# Shaping a nanobody against a NifU N-terminal domain

A site that mixes exposed hydrocarbon with charged and polar groups poses a chemical problem: a binder must cover the nonpolar surface while compensating any polar group it takes out of water. The target here, the NIF system FeS cluster assembly NifU N-terminal domain-containing protein from Pseudomonadota, presented such a site across its helices and adjoining loops. All structures were computed, and every binding outcome was predicted from them rather than measured.

Target sequence: MIDQLYQKAILKHAAAAIGHGAVDPADRHLTVHNPLCGDRITVSLTLEGEKISSFAHKTKACVLCQASASILAESIVNETHESLEIVYQNLKSGLSDKQLTEWPEDKWRALHIFQPVSDHKNRFTCVTLPFEATLKALNGDKS

Starting nanobody sequence: EVQLVESGGGLVQAGGSLRLSCVASGISVSMMDVAWYRQPPGNERDWVATIADLGTAEADSVKGRFTVSRDNAKNTLYLQMNSLEPEDTATYYCWDFKHDIWGQGTLVTVSS

Structure prediction before any mutation:
């Protein structure tokens, strides 16, 4: 296995903690809890038209969720609900099909670091939770 | 009440070594995932190293010189800093990102 390079990348992204904090005032704010592993994430964001203009998260979660939230925060500005849904569906299918290395946009390529997670279905939600929380928040869900 | 307290900072000459401690209370360090950050004077916080269940990692600027470790018996995390350079001068913080708890920081000054 070549897992050390992926492990280092995951730890580096988790520690970078891009977007950690809160946006106040926020147009959308939601806390989501994964009851299976205890991970919790709060997302807050603003919208300018249909585009996300700012984004923050607070995670109390494993390193996979932290890394995923950081990558999301790094690249989410200027996405729309529709475009983020496409990214989310690609992430889900990439995990299931073990093909996280091909992304239509360069800014989402960092998600390839989760390739080893594809062998561990019980950890998929750790990676997807930040995207799920954000999409639910964009849908108007409230904490 | 959960707290993290850093210590071990001080003045050291270039080429020297220091070991920073992050002592936890109210929680076992075995339950924590911790990143060390540093804030150079007048600059933003920079990531230094992480110790978590997945393993350890260090920033490229400190790789080979800094090592993170955990001592469960003393409920303490360590940052061993070797071959110190003036560019390593900063206030060093530990952050338990699993529980979102920050320490208050310890100042390290490296003189040429």

In the starting model, the binder's CDR2 residues Thr50, Leu54 and Ala57 gathered around target Leu11. From the binder's framework, Tyr37 and Trp47 met target Ala15, and Asp60 formed a salt bridge with target Lys8. In CDR3, Phe97 lay against target Val63 and Gln66, while Trp95 and Asp100 reached target His20. All mutations were made in the binder, and each candidate was built from the running best and compared with it.

1. K98Y replaced a CDR3 lysine that only grazed target Lys60 and Ala61. Predicted affinity increased, and the candidate became the running best. Tyr98 rested against target Ala61 and Cys62, and binder Asp33 gained contact with target Val63, including a hydrogen bond to its backbone, although binder Trp95 lost its packing with target Ala17 and His20. The ring probably covered this loop better than lysine had.

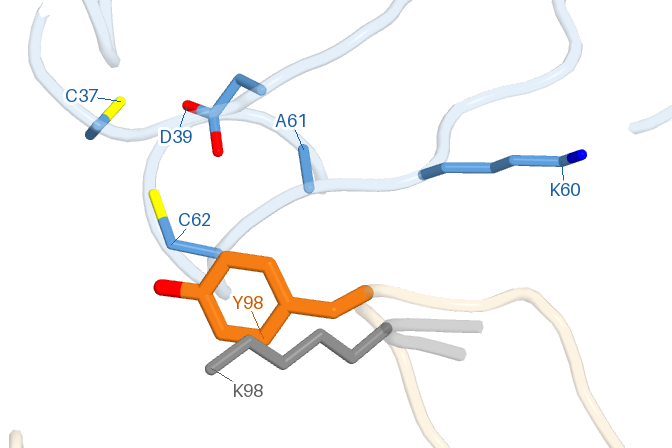
K98Y is shown near target Cys37, Asp39, Lys60, Ala61 and Cys62, with the old side chain gray, the new one orange and target residues blue. These views use one predicted model apiece and draw its polar contacts as dashes; the description keeps to bonds found in a majority of the models.

2. F97M altered the neighboring CDR3 residue, which touched target Ala14, Val63 and Gln66 and shared a backbone hydrogen bond with target Ala61. The result was a large predicted loss. The candidate could not be placed reliably on the target, leaving no new contacts to read. In these surroundings, the rigid ring may have steadied CDR3 in a way that flexible methionine did not.

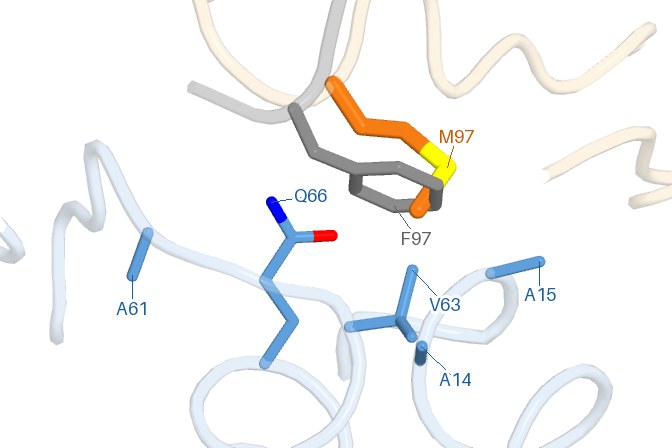
F97M is shown with target Ala14, Ala15, Ala61, Val63 and Gln66.

3. D100N exchanged a carboxylate for an amide at a CDR3 position that, in the running best, lay against target Lys60. Predicted affinity decreased sharply, and no dependable model of the complex emerged. Because the two side chains are nearly the same shape, the likely cause was the loss of negative charge near the lysine, or altered hydrogen bonding within the binder's loop.

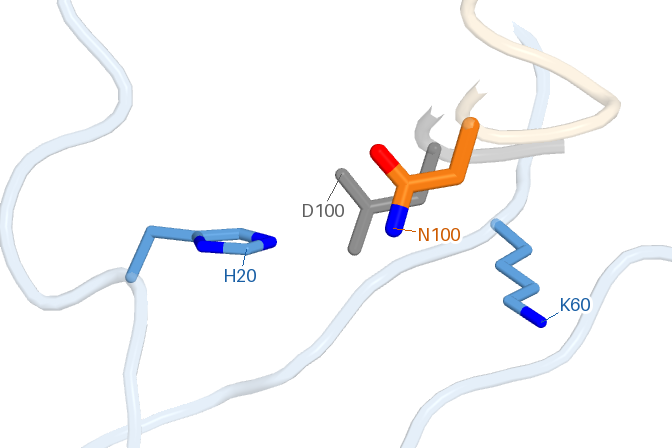
D100N appears beside target His20 and Lys60.

4. L54I+G55T changed adjacent CDR2 residues. Leu54 nestled among target Gln7, Ile10, Leu11 and Val63, whereas Gly55 only brushed target Gln7 and Leu11. A large predicted loss followed, with the binding orientation left uncertain. Two consecutive side chains branched at the beta carbon might have strained the loop, but this candidate alone could not separate their effects.

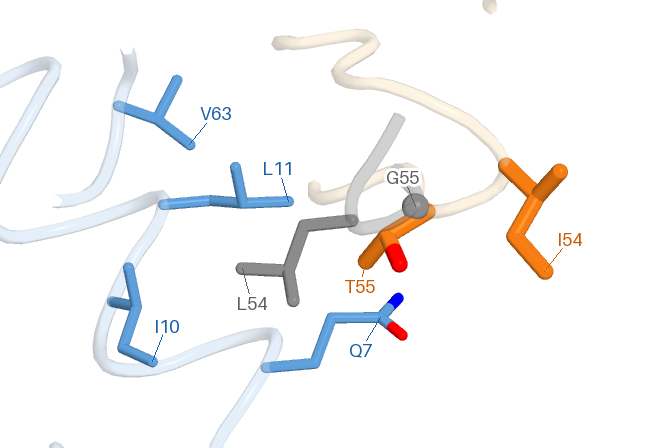
L54I+G55T is drawn with target Gln7, Ile10, Leu11 and Val63.

5. Y98W enlarged the CDR3 ring that rested against target Ala61 and Cys62. Predicted affinity fell steeply, so tyrosine stayed. The model offered no trustworthy contacts, though the broader indole was plausibly difficult to fit beside this target loop.

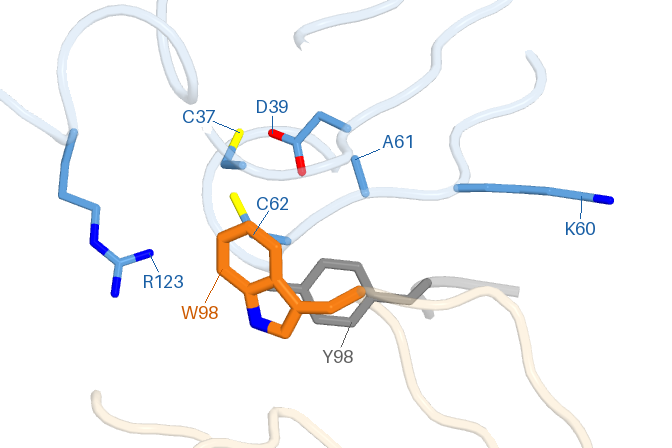
Y98W is shown with target Cys37, Asp39, Lys60, Ala61, Cys62 and Arg123.

6. F97R put arginine in place of the CDR3 phenylalanine lying against target Ala14, Val63 and Gln66. This brought a large predicted loss, and the binder found no well-defined position. A charged guanidinium group is costly to remove from water, and this uncharged patch probably offered little in return.

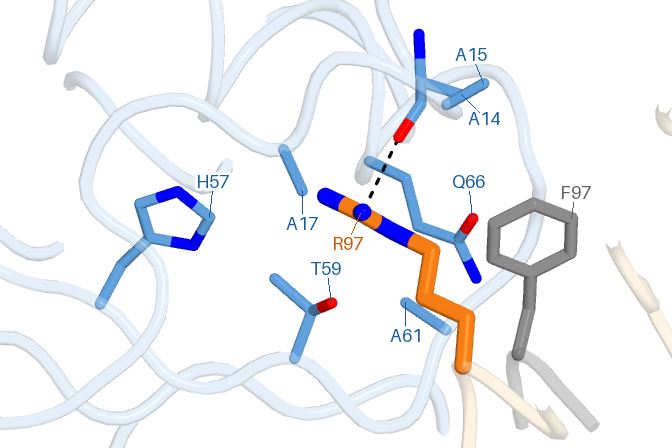
F97R appears among target Ala14, Ala15, Ala17, His57, Thr59, Ala61 and Gln66.

7. L54Q introduced an amide where the CDR2 leucine met target Gln7, Ile10, Leu11 and Val63. Predicted affinity decreased greatly. Although the complex was too uncertain to interpret, the largely aliphatic surroundings suggested a reason: glutamine would have given up hydrophobic contact and found few hydrogen bond partners.

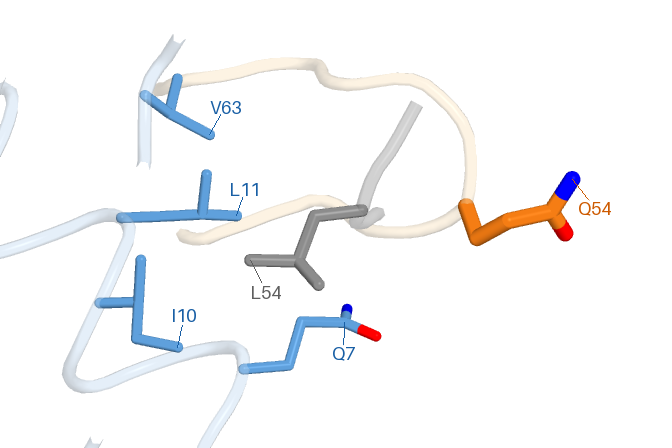
L54Q is shown with target Gln7, Ile10, Leu11 and Val63.

8. L54I, now alone, replaced the same leucine among target Gln7, Ile10, Leu11 and Val63 with its isomer. It gave a predicted gain and was carried forward with Tyr98. Ile54 kept the aliphatic contacts but not the one with target Gln7, which instead formed a hydrogen bond with the backbone of binder Thr56. Binder Asp53 also gained a salt bridge with target Arg123. The different branching apparently let CDR2 settle more favorably, which implicated G55T, alone or in combination, in the loss of candidate 4.

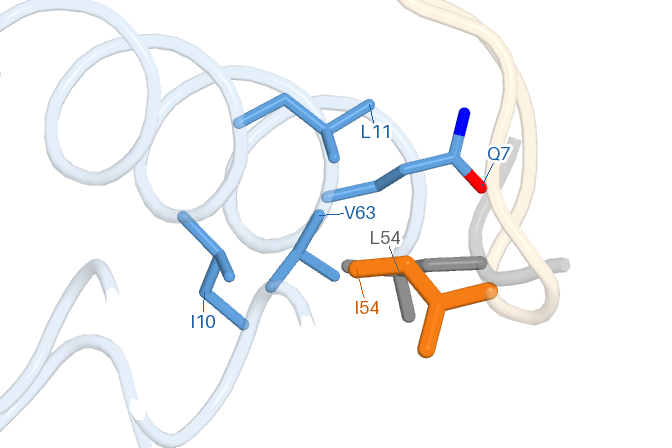
L54I is shown with target Gln7, Ile10, Leu11 and Val63.

9. Y98W was made in the Ile54 background, where the binder's tyrosine still touched target Ala61 and Cys62. The predicted loss was again large. This time the contacts could be read: Trp98 kept both partners and added target Asp39, but the hydrogen bonds from binder Thr56 to target Gln7 and from binder Phe97 to target Ala61 disappeared. Accommodating the larger ring seemed to disturb backbone interactions worth more than the added contact.

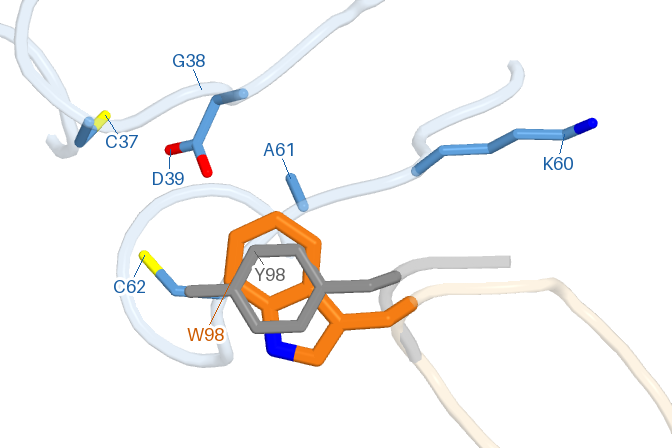
Y98W is drawn with target Cys37, Gly38, Asp39, Lys60, Ala61 and Cys62.

10. F97M+Y98R replaced two CDR3 rings, the first against target Ala14, Val63 and Gln66, the second against target Ala61 and Cys62. Predicted affinity increased, and both mutations joined the running best. Met97 preserved the packing and the backbone hydrogen bond with target Ala61, and added one from its backbone to target Gln66. Arg98 kept the tyrosine's partners despite approaching the like charge of target Arg123, and binder Ile54 picked up contact with target Gln7. Since F97M had fared poorly alongside binder Leu54 and Tyr98, its effect appeared to depend on context. Two flexible side chains may have fitted well together, but neither could be credited separately.

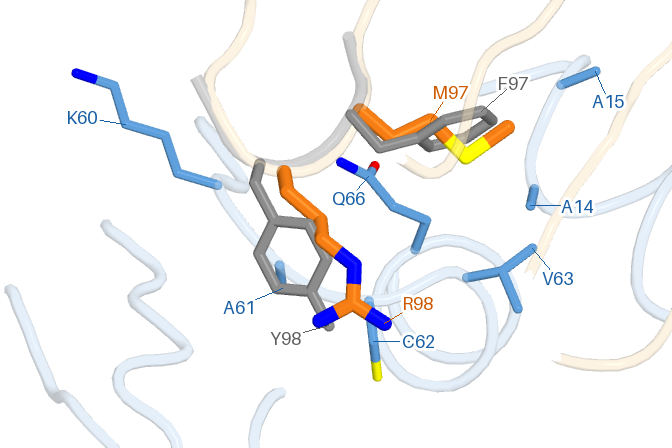
F97M+Y98R is shown with target Ala14, Ala15, Lys60, Ala61, Cys62, Val63 and Gln66.

11. A57V added two methyl groups to a CDR2 residue seated against target Lys8 and Leu11. The outcome was a predicted loss, and alanine was retained. Val57 additionally reached target Lys12, but the binder lost its Asp60 salt bridge to target Lys8, its Thr56 hydrogen bond to target Gln7 and its Tyr37 packing against target Ala15. The extra bulk probably nudged the binder out of register with the helix.

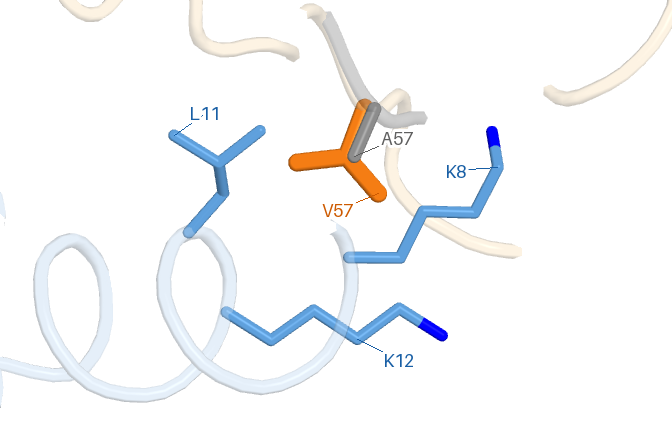
A57V appears beside target Lys8, Leu11 and Lys12.

12. D33P+G55L changed the CDR1 aspartate that hydrogen bonded to the backbone of target Val63, together with the CDR2 glycine that skimmed target Gln7 and Leu11. Predicted affinity dropped far below that of the running best, and no credible bound arrangement was found. Proline could not have supplied the aspartate's hydrogen bond, and leucine may have crowded or distorted CDR2. Either could have accounted for the result.

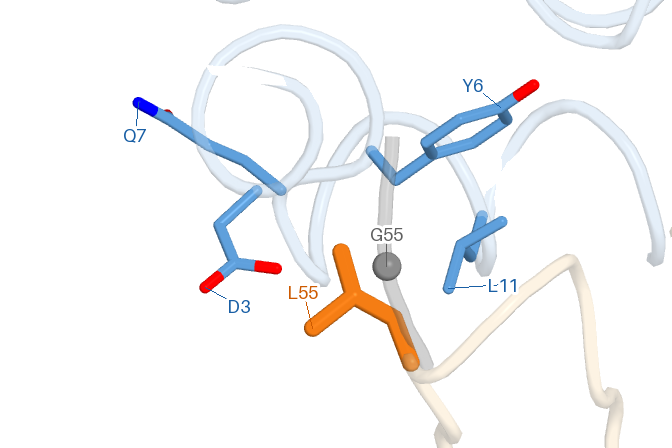
G55L is shown with target Asp3, Tyr6, Gln7 and Leu11.

13. V29A+A52S shortened a CDR1 residue with no persistent target contact and added a hydroxyl to a CDR2 residue touching target Val63. The pair produced a predicted gain and was kept. Ser52 still touched that valine, and Ala29 remained without a steady partner. The contacts did not explain the gain or show which mutation mattered.

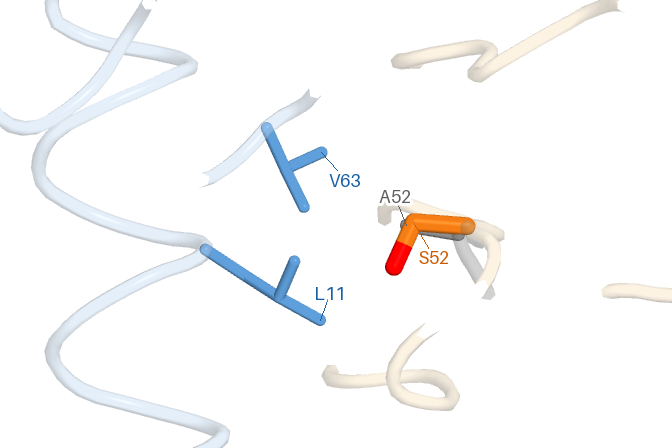
A52S is drawn beside target Leu11 and Val63.

14. W95H placed a smaller ring at a CDR3 position in only marginal contact with target Ala14, Ala17, His20 and Gln66. Predicted affinity was essentially unchanged, and the running best stood. His95 made no lasting contact, while binder Met97 traded target Val63 for target Ala15. The indole had apparently contributed little at this stage.

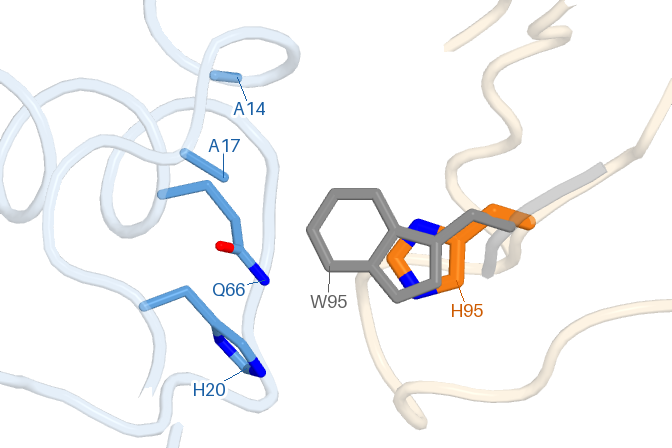
W95H is shown with target Ala14, Ala17, His20 and Gln66.

15. E58T replaced a CDR2 glutamate whose backbone formed a hydrogen bond with target Lys8. Predicted affinity held about level, so the mutation was not adopted. Thr58 kept the bond, as was reasonable for a main-chain interaction. Binder Trp47 gained contact with target Lys8, binder Trp95 met target Ala17, and the backbone of binder Ile54 bonded to target Gln7, all without evident net benefit.

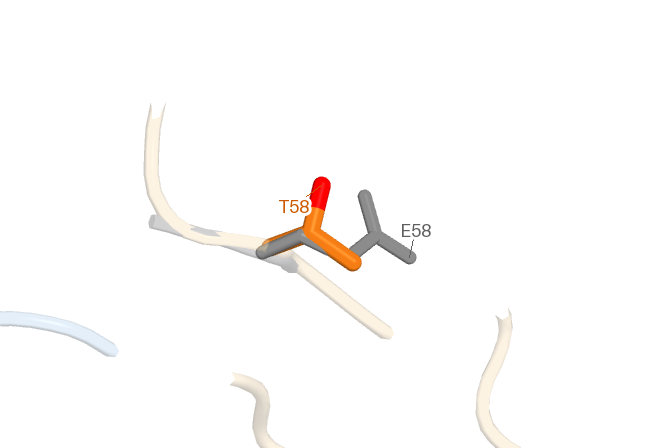
E58T is shown with no target residue near enough to be drawn.

Candidate 13 was the best design overall. It differed from the start by V29A+A52S+L54I+F97M+K98R, and showed a large predicted gain with a confidently modeled interface.

Final nanobody sequence: EVQLVESGGGLVQAGGSLRLSCVASGISASMMDVAWYRQPPGNERDWVATISDIGTAEADSVKGRFTVSRDNAKNTLYLQMNSLEPEDTATYYCWDMRHDIWGQGTLVTVSS

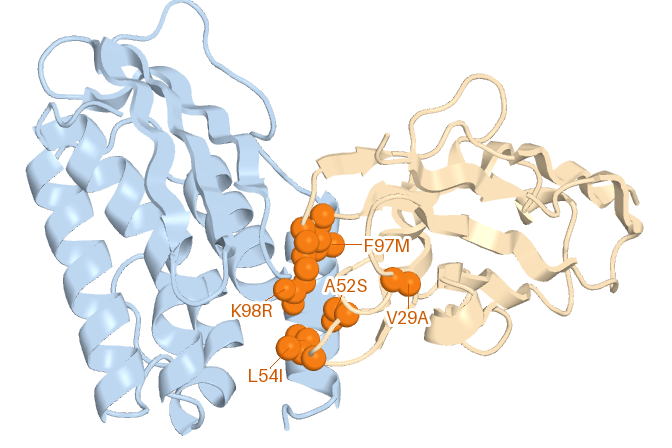
The whole final complex is shown with the target pale blue, the binder pale orange and the side chains that differ from the start as orange spheres.

The predictions favored an aliphatic residue at binder position 54, with isoleucine preferred to leucine, against the target patch formed by Ile10, Leu11 and Val63. Small residues suited the nearby binder positions: serine or alanine at 52, glycine at 55 and alanine at 57. In CDR3, they favored a nonpolar residue at 97 with its backbone bonded to target Ala61, and a residue at 98 able to lie along target Ala61 and Cys62. Methionine with arginine was the best pairing tried.

Polar contacts surrounded this core in the favored model. Binder Asp33 bonded to the backbone of target Val63, and binder Asp53, Asp60 and Asp100 met target Arg123, Lys8 and Lys60, respectively. The binder's framework rings Tyr37 and Trp47, which were never varied, covered target Ala15, while its positions 58 and 95 tolerated the substitutions tried.

The predictions disfavored a binder with polar glutamine at 54, charged arginine at 97, neutral asparagine at 100, or the added bulk of valine at 57 or tryptophan at 98. They also went against Met97 in the Leu54 and Tyr98 background, and against both pairs that replaced Gly55, one of which also removed Asp33. Where a larger side chain added contact at the expense of existing hydrogen bonds or a salt bridge, predicted affinity decreased.